The starting design was a 71-residue helical minibinder that could not be placed with confidence on its target, the bacterial small ribosomal subunit protein uS4. Every structure and every effect described here was computed, with nothing measured in a laboratory.

Target sequence: MSEYGQQLREKQKLRWMYGLNERQFQNLFIRAGKLREGTHGDNFMIMLEQRLDNLVFRLGLATTRPQARQLVNHGHVTVDGKRVDIPSYEVQPGQVIGLRERSQNLTIVNDALEATVSRPAYVTFDDNKKEGSLVRLPQREELEPEIDEALVVEYYNQKL

Starting binder sequence: PPFPFPPYDNFDNEDAQVAYAHLRALRREAARAGDDDDDDDVRREARELLEFVRPLGPDDDLERLIRELLR

In silico complex, binder last:
């Protein structure tokens, strides 16, 4: 497989894993490149993880990222007590993700929570309140170890 | 997490697992979109997915399911 073919495949795998269209993925990649500290690849992986829809999935409020995105789009999710219906909302350390009061007993949410075995070390979750928080930014090695983000960076270096 | 991807051990290859997970998501989007979409977004993703799976070798079931989204 050619070098370009490997880069394209890695980019598609990562994009589809997080459920983004090409425009969203590319725009986030460009934003990650503007950060002053960290490598472009590490920053991109961390910013993907900071998406609200992804963290709703990581907290176990949904069984899949598409279901998590649907929960956000339909206004079931709160950040620091305020409803946020933007899946791309960038959650910062210290912010609390929860459900609005009338969404707390949704069957699909309860089923997802019951199926949850563990959560990443960079989040916490309160089972009673059904609230979680991003307590710190993840380290790159905590995120998708099978993805070679350098290939994704190389792909976009050739294309942009 | 019980099923972020299909629980199939018969895929010797991470790429096949990724492809089936994305196909499942696309089929849900196609069903939700209803009659008034132009299929542009779903068709574009399906063509990209078909291109992605081609190097994995023949898989009549996977290719057939992807092609259903193209029409």
């Amino acid at each position: 497989m050619s070098e370009y073919g490997q880069q394209l495949r890695e980019k598609q795998k990562l994009r589809w894993m997080y459920g983004l269209n090409e425009r969203q993925f590319q725009n986030l990649f460009i934003r990650a490149g503007k950060l002053r500290e960290g490598t472009h690849g590490d920053n991109f992986m961390i910013m993907l993880e900071q998406r609200l829809d992804n963290l709703v999935f990581r907290l176990g409020l949904a069984t899949t990222r598409p279901q998590a995105r649907q929960l956000v789009n339909h206004g079931h999710v709160t950040v620091d007590g305020k409803r946020v219906d933007i899946p791309s909302y960038e959650v910062q350390p210290g912010q609390v993700i929860g459900l609005r009061e009338r969404s707390q007993n949704l069957t699909i949410v309860n089923d997802a929570l019951e199926a949850t075995v563990s959560r990443p070390a960079y989040v916490t979750f309160d089972d009673n309140k059904k609230e979680g928080s991003l307590v710190r930014l993840p380290q790159r090695e905590e995120l998708e170890p099978e993805i070679d983000e350098a290939l994704v960076v190389e792909y976009y270096n050739q294309k942009l | 997490p019980p099923f972020p991807f299909p629980p199939y051990d018969n895929f010797d290859n991470e790429d096949a697992q990724v492809a089936y997970a994305h196909l499942r998501a696309l089929r849900r989007e196609a069903a939700r979109a209803g009659d008034d979409d132009d299929d542009d977004d779903v068709r574009r993703e399906a063509r990209e997915l078909l291109e992605f799976v081609r190097p994995l070798g023949p898989d009549d079931d996977l290719e057939r399911l992807i092609r259903e989204l193209l029409r």

Each mutant was made from the best design so far, called the reference, and compared with it. The starting design served as the first reference, and all changes were in the binder.

Versus the reference, E48P/L49I was predicted to bind worse. Both changes lay in helix 2, and neither design had a reliable pose from which to read contacts. Proline lacks the backbone amide hydrogen that a helix relies on, so it may have disturbed this segment.

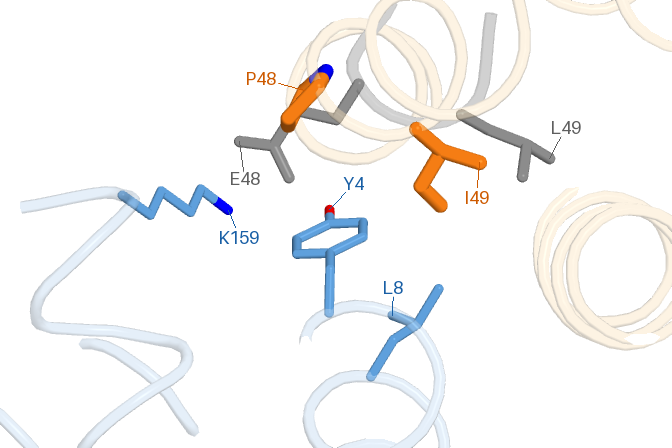
E48P/L49I is shown near target Y4, L8 and K159, with old side chains in gray, new ones in orange and target residues in blue. Here and below, any dashes link polar atoms that lie close in one sampled model; the discussion ignores those that don't recur across predictions.

The change V18Y, in helix 1, was computed to be destabilizing for binding. It replaced a compact hydrophobic side chain with a large aromatic one, but the binder's placement remained uncertain and no contact explained the loss.

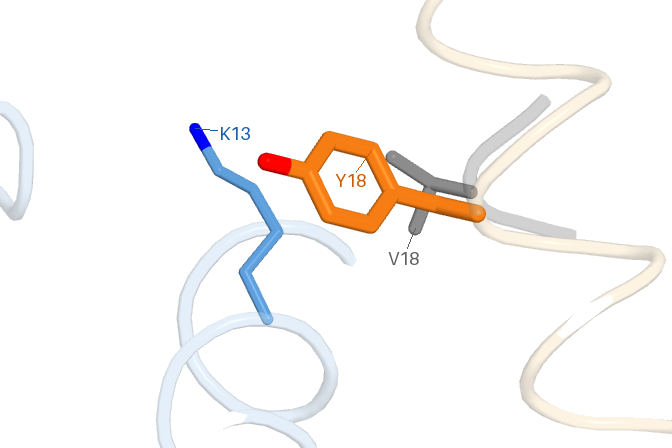
V18Y is shown with target K13, the old binder overlaid on the new pose.

Given E48S/L49K/F52L, binding was expected to be diminished. Helix 2 lost an acid and an aromatic ring and took on a positive charge in place of a leucine. With no settled pose, the cause could not be traced.

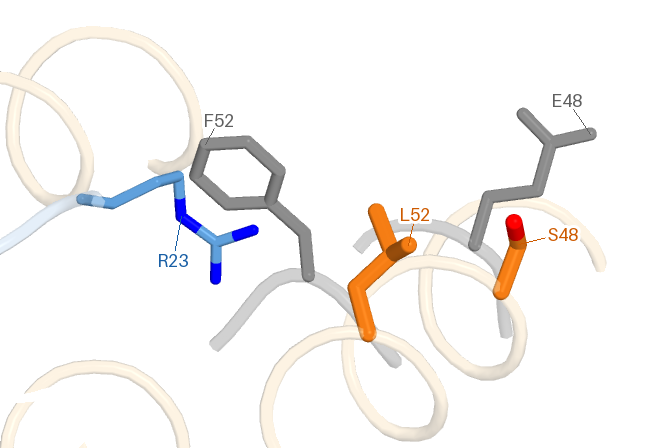
The F52L and E48S changes are shown with target R23.

Against the target, the E14H/E45L/F52R mutant performed worse than the reference in the prediction. It removed an acid from each of helices 1 and 2 and exchanged a phenylalanine for arginine. The pose was again too uncertain to interpret.

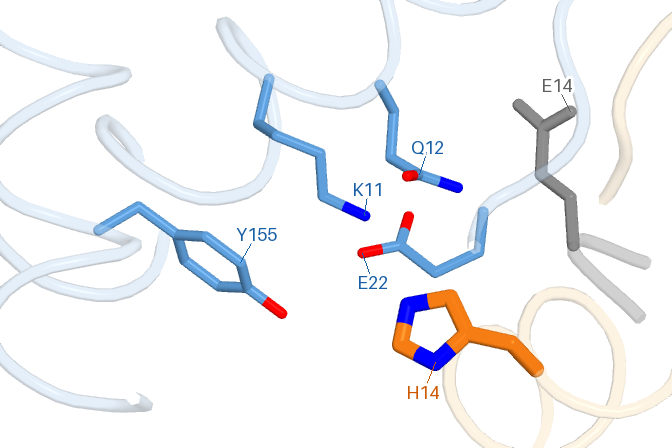
E14H is shown with target K11, Q12, E22 and Y155.

Compared with the reference, E48P alone was predicted to bind worse. The proline was therefore unfavorable even without L49I, consistent with disruption of helix 2, although there were no dependable contacts to examine. The starting design remained the reference.

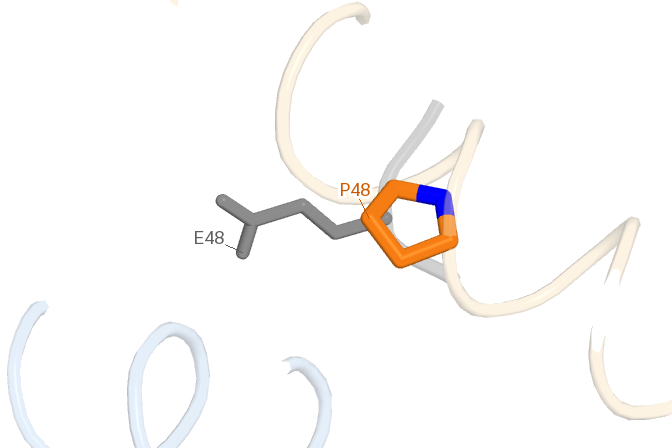
E48P is shown with no target residue near enough to be drawn.

The paired change E14R/R24E, in helix 1, was computed to be strongly stabilizing for binding, and the mutant became the reference. The binder now took a defined pose, in which its R14 lay against target M17 and formed salt bridges with target E144 and E146. Binder E24 made no consistent contact. The original glutamate at position 14 may have been repelled by that acidic loop, but the two charge reversals were not separated, so neither could be given the credit alone.

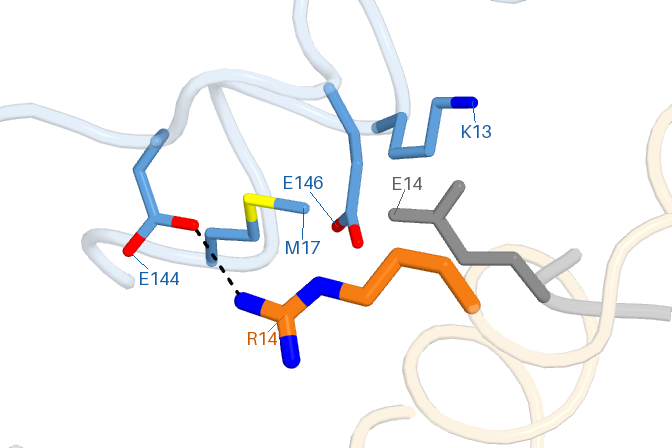
E14R is shown with target K13, M17, E144 and E146.

With E48V/L49I/F52Q, expected binding was greatly diminished, and the defined pose was lost. In the reference, binder E48 made a hydrogen bond to target Q12 and a salt bridge with R15, while binder L49 rested on target W16. Binder F52 lay against target R9, K13 and W16, with a backbone hydrogen bond to R9. Removing both the acid and the aromatic ring probably undermined the hold of helix 2.

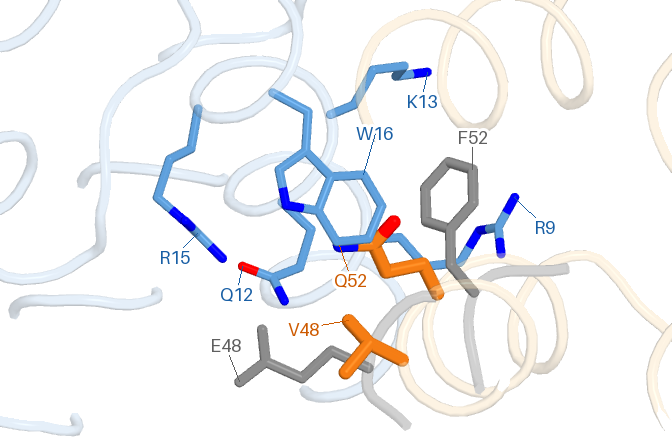
F52Q and E48V are overlaid on the earlier pose beside target R9, Q12, K13, R15 and W16.

The V18I/E48N/F52E mutant was modelled as performing far worse than the reference. Binder V18 had nestled among target K13, W16 and M17, but the mutant could not be placed reliably. Isoleucine added bulk there, asparagine removed the charge that had paired with target R15, and glutamate was presumably a poor substitute for a ring beside target W16.

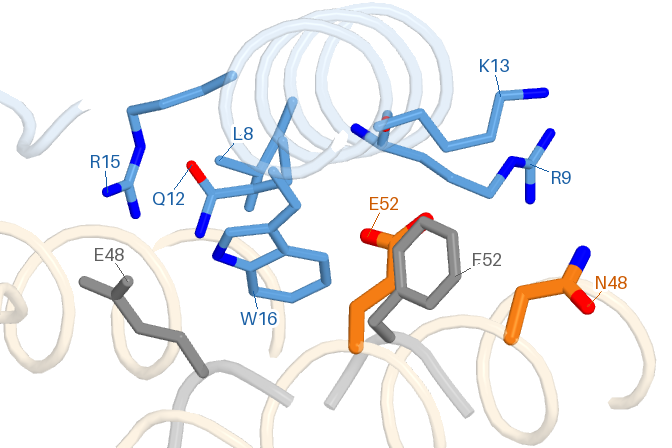
F52E and E48N are shown with target L8, R9, Q12, K13, R15 and W16.

Relative to the reference, D15Q/V18Y/F52V was predicted to bind far worse, with no dependable pose. Binder D15 had formed salt bridges with target R9 and K13, which neutral glutamine could not reproduce. The other changes enlarged one side chain and shrank another next to target W16, plausibly spoiling the fit around it.

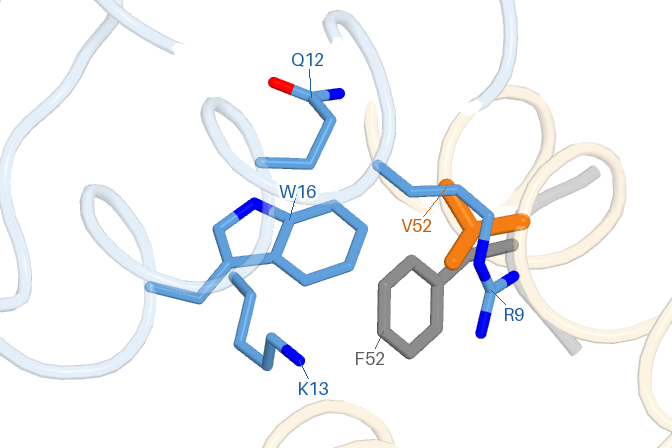
F52V is overlaid on the earlier pose beside target R9, Q12, K13 and W16.

For E45K/E48Q, in helix 2, the computed verdict was a large destabilization of binding. Both binder glutamates had paired with target R15, and E45 had also hydrogen-bonded to target W16. The mutant reversed one charge, neutralized the other and lost its defined pose. Since the hydrophobic residues were untouched, this suggested that the acidic pair mattered in its own right.

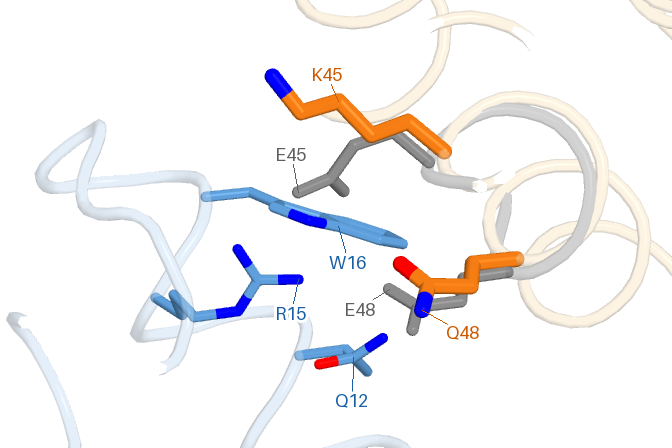
E48Q and E45K are overlaid on the earlier pose beside target Q12, R15 and W16.

Given L49M/E51N, binding was expected to be diminished, and the E14R/R24E design remained the reference. Methionine at binder position 49 still met target W16, as leucine had, and position 51 had no lasting contact in either design. The contacts did not explain the loss, though a more flexible side chain or reduced negative charge could have contributed.

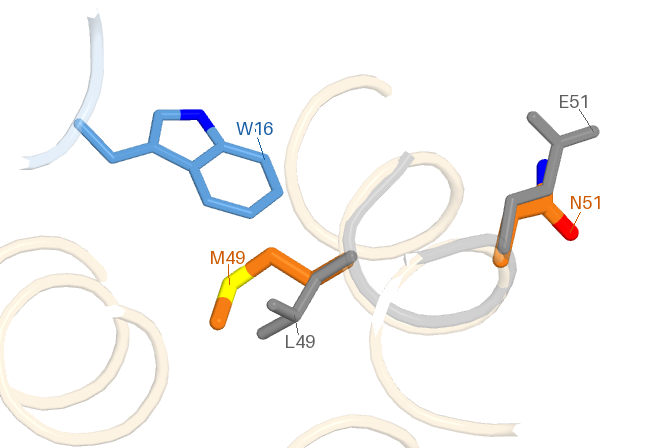
L49M and E51N are shown with target W16.

Against the target, the R28L mutant was predicted to perform better than the reference, and it was carried forward. Arginine at this helix 1 position had made no stable contact, whereas leucine settled against target P66 and Q70. Binder E24 also gained a hydrogen bond to target T64 and close contact with T64 and P66. Packing was lost between binder D15 and target K13, and between binder P55 and target M1. Removing a positive charge may have let helix 1 approach a region bearing target R65 and R69.

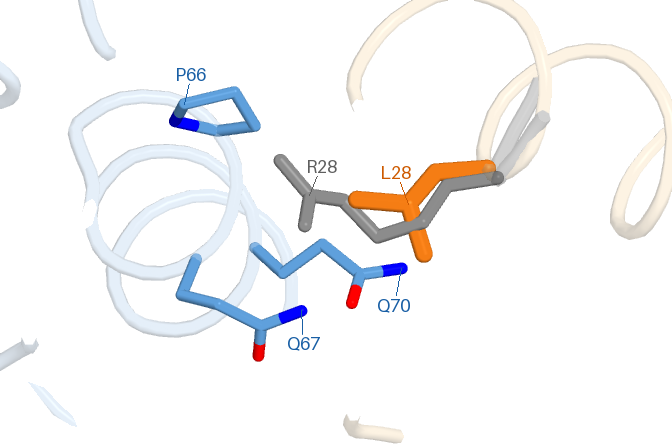
R28L is shown with target P66, Q67 and Q70, the old binder overlaid on the new pose.

Versus this reference, R14E/D15N was predicted to bind far worse. Binder R14 had formed a salt bridge with target E144, and binder D15 with target R9 and K13, whereas the mutant had no clear placement. These neighbors on helix 1 had each faced an opposite charge, and losing both matches at once was the likely cause.

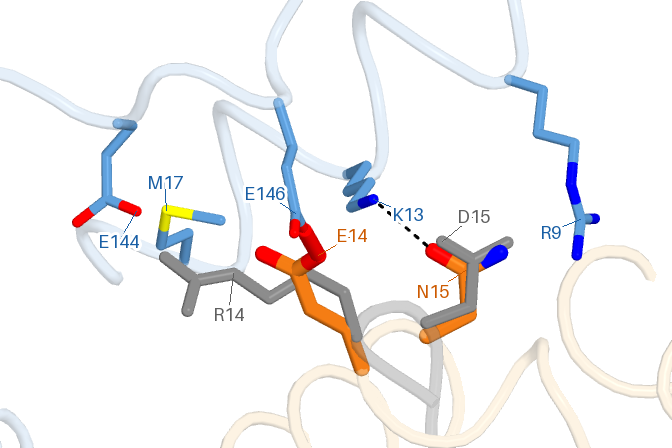
R14E and D15N are shown with target R9, K13, M17, E144 and E146.

The change A25F/L28N/L65A was computed to be stabilizing for binding, and all three substitutions entered the reference. In helix 1, A25 had touched only target P66, while F25 spread across target Y18, G19, R65, P66 and R69. Binder N28 kept the contact with target Q70 but not with P66, and binder position 65, in helix 3, had no regular contact before or after. The broader surface covered by the ring was a plausible source of the gain, although no mutant isolated it.

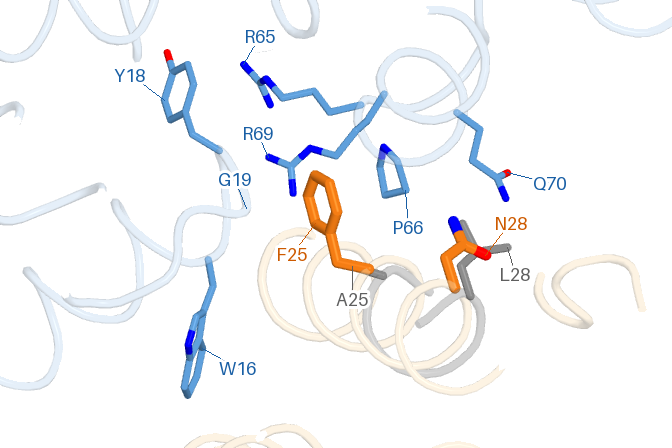
A25F and L28N are shown with target W16, Y18, G19, R65, P66, R69 and Q70.

With L56E, in helix 2, expected binding was sharply diminished. The leucine had only grazed target R9, and the glutamate formed a salt bridge with it. However, the pose shifted and binder Y8 lost its contact with target T64. The new charge pair may have drawn the binder out of a better arrangement, or the leucine may have supported the binder's own fold.

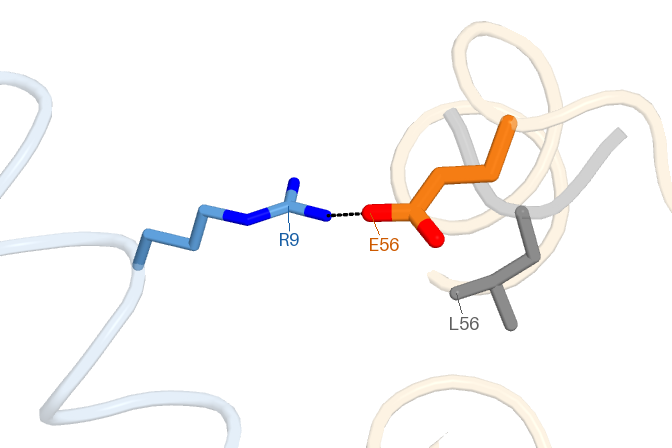
L56E is shown with target R9.

The E24Y/F25R/E48N mutant performed far worse than the reference in the prediction. Binder Y24 kept none of the glutamate's contacts with target T64 and P66. Binder R25 still met target P66 and hydrogen-bonded to the backbone of W16, but gave up the ring's wider coverage. Binder N48 merely brushed target Q12 and W16, without the former hydrogen bond to Q12 or salt bridge with R15. Any of these losses could have contributed.

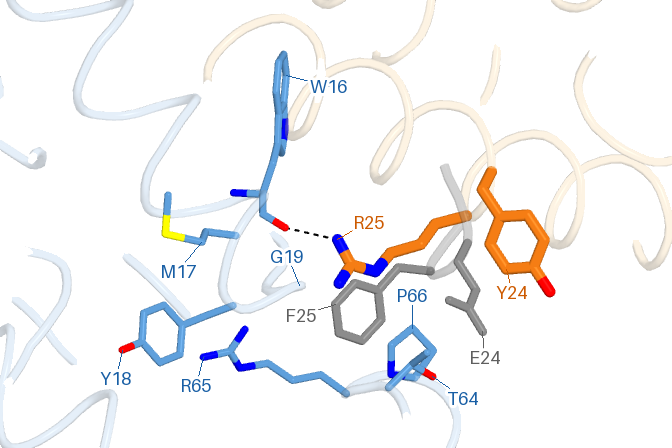
F25R and E24Y are shown with target W16, M17, Y18, G19, T64, R65 and P66.

The best design overall carried E14R/R24E/A25F/R28N/L65A. It had a confidently modelled interface and was predicted to bind far better than the starting design.

Final binder sequence: PPFPFPPYDNFDNRDAQVAYAHLEFLRNEAARAGDDDDDDDVRREARELLEFVRPLGPDDDLERAIRELLR

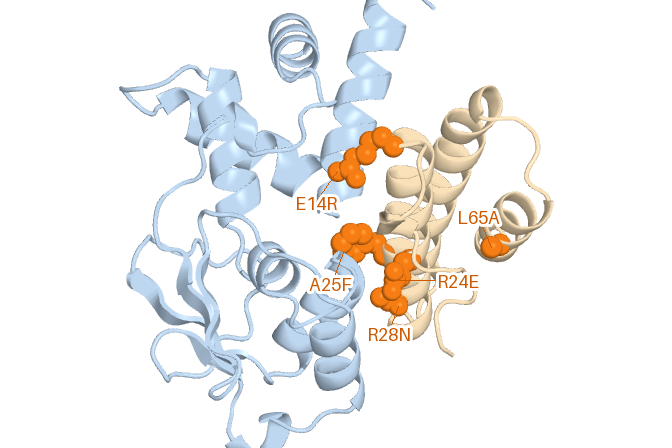
The whole final complex is shown with the target in pale blue, the binder in pale orange and side chains that differ from the start as orange spheres.

Taken together, the predictions favored a binder that surrounded target W16 with hydrophobic side chains: a compact valine at binder position 18, leucine at 49 and phenylalanine at 52, with binder H22 adding a hydrogen bond. Around this center they favored matched charges, namely arginine at 14 for the target's E144 and E146 loop, an acid at 15 for target R9 and K13, and acids at 45 and 48 for target R15. A second patch, around target T64, P66 and Q70, was best served by binder Y8, glutamate at 24, an aromatic ring at 25 and an uncharged residue at 28. Many of these preferences were inferred from combined changes, and those for binder Y8 and H22 from contacts alone.

The predictions disfavored proline within helix 2, combinations that neutralized or reversed the matched charges, and those that replaced the hydrophobic residues around target W16 or the ring at binder position 25. They also disfavored glutamate at binder position 56, where an added salt bridge came with a shifted pose and much weaker predicted binding.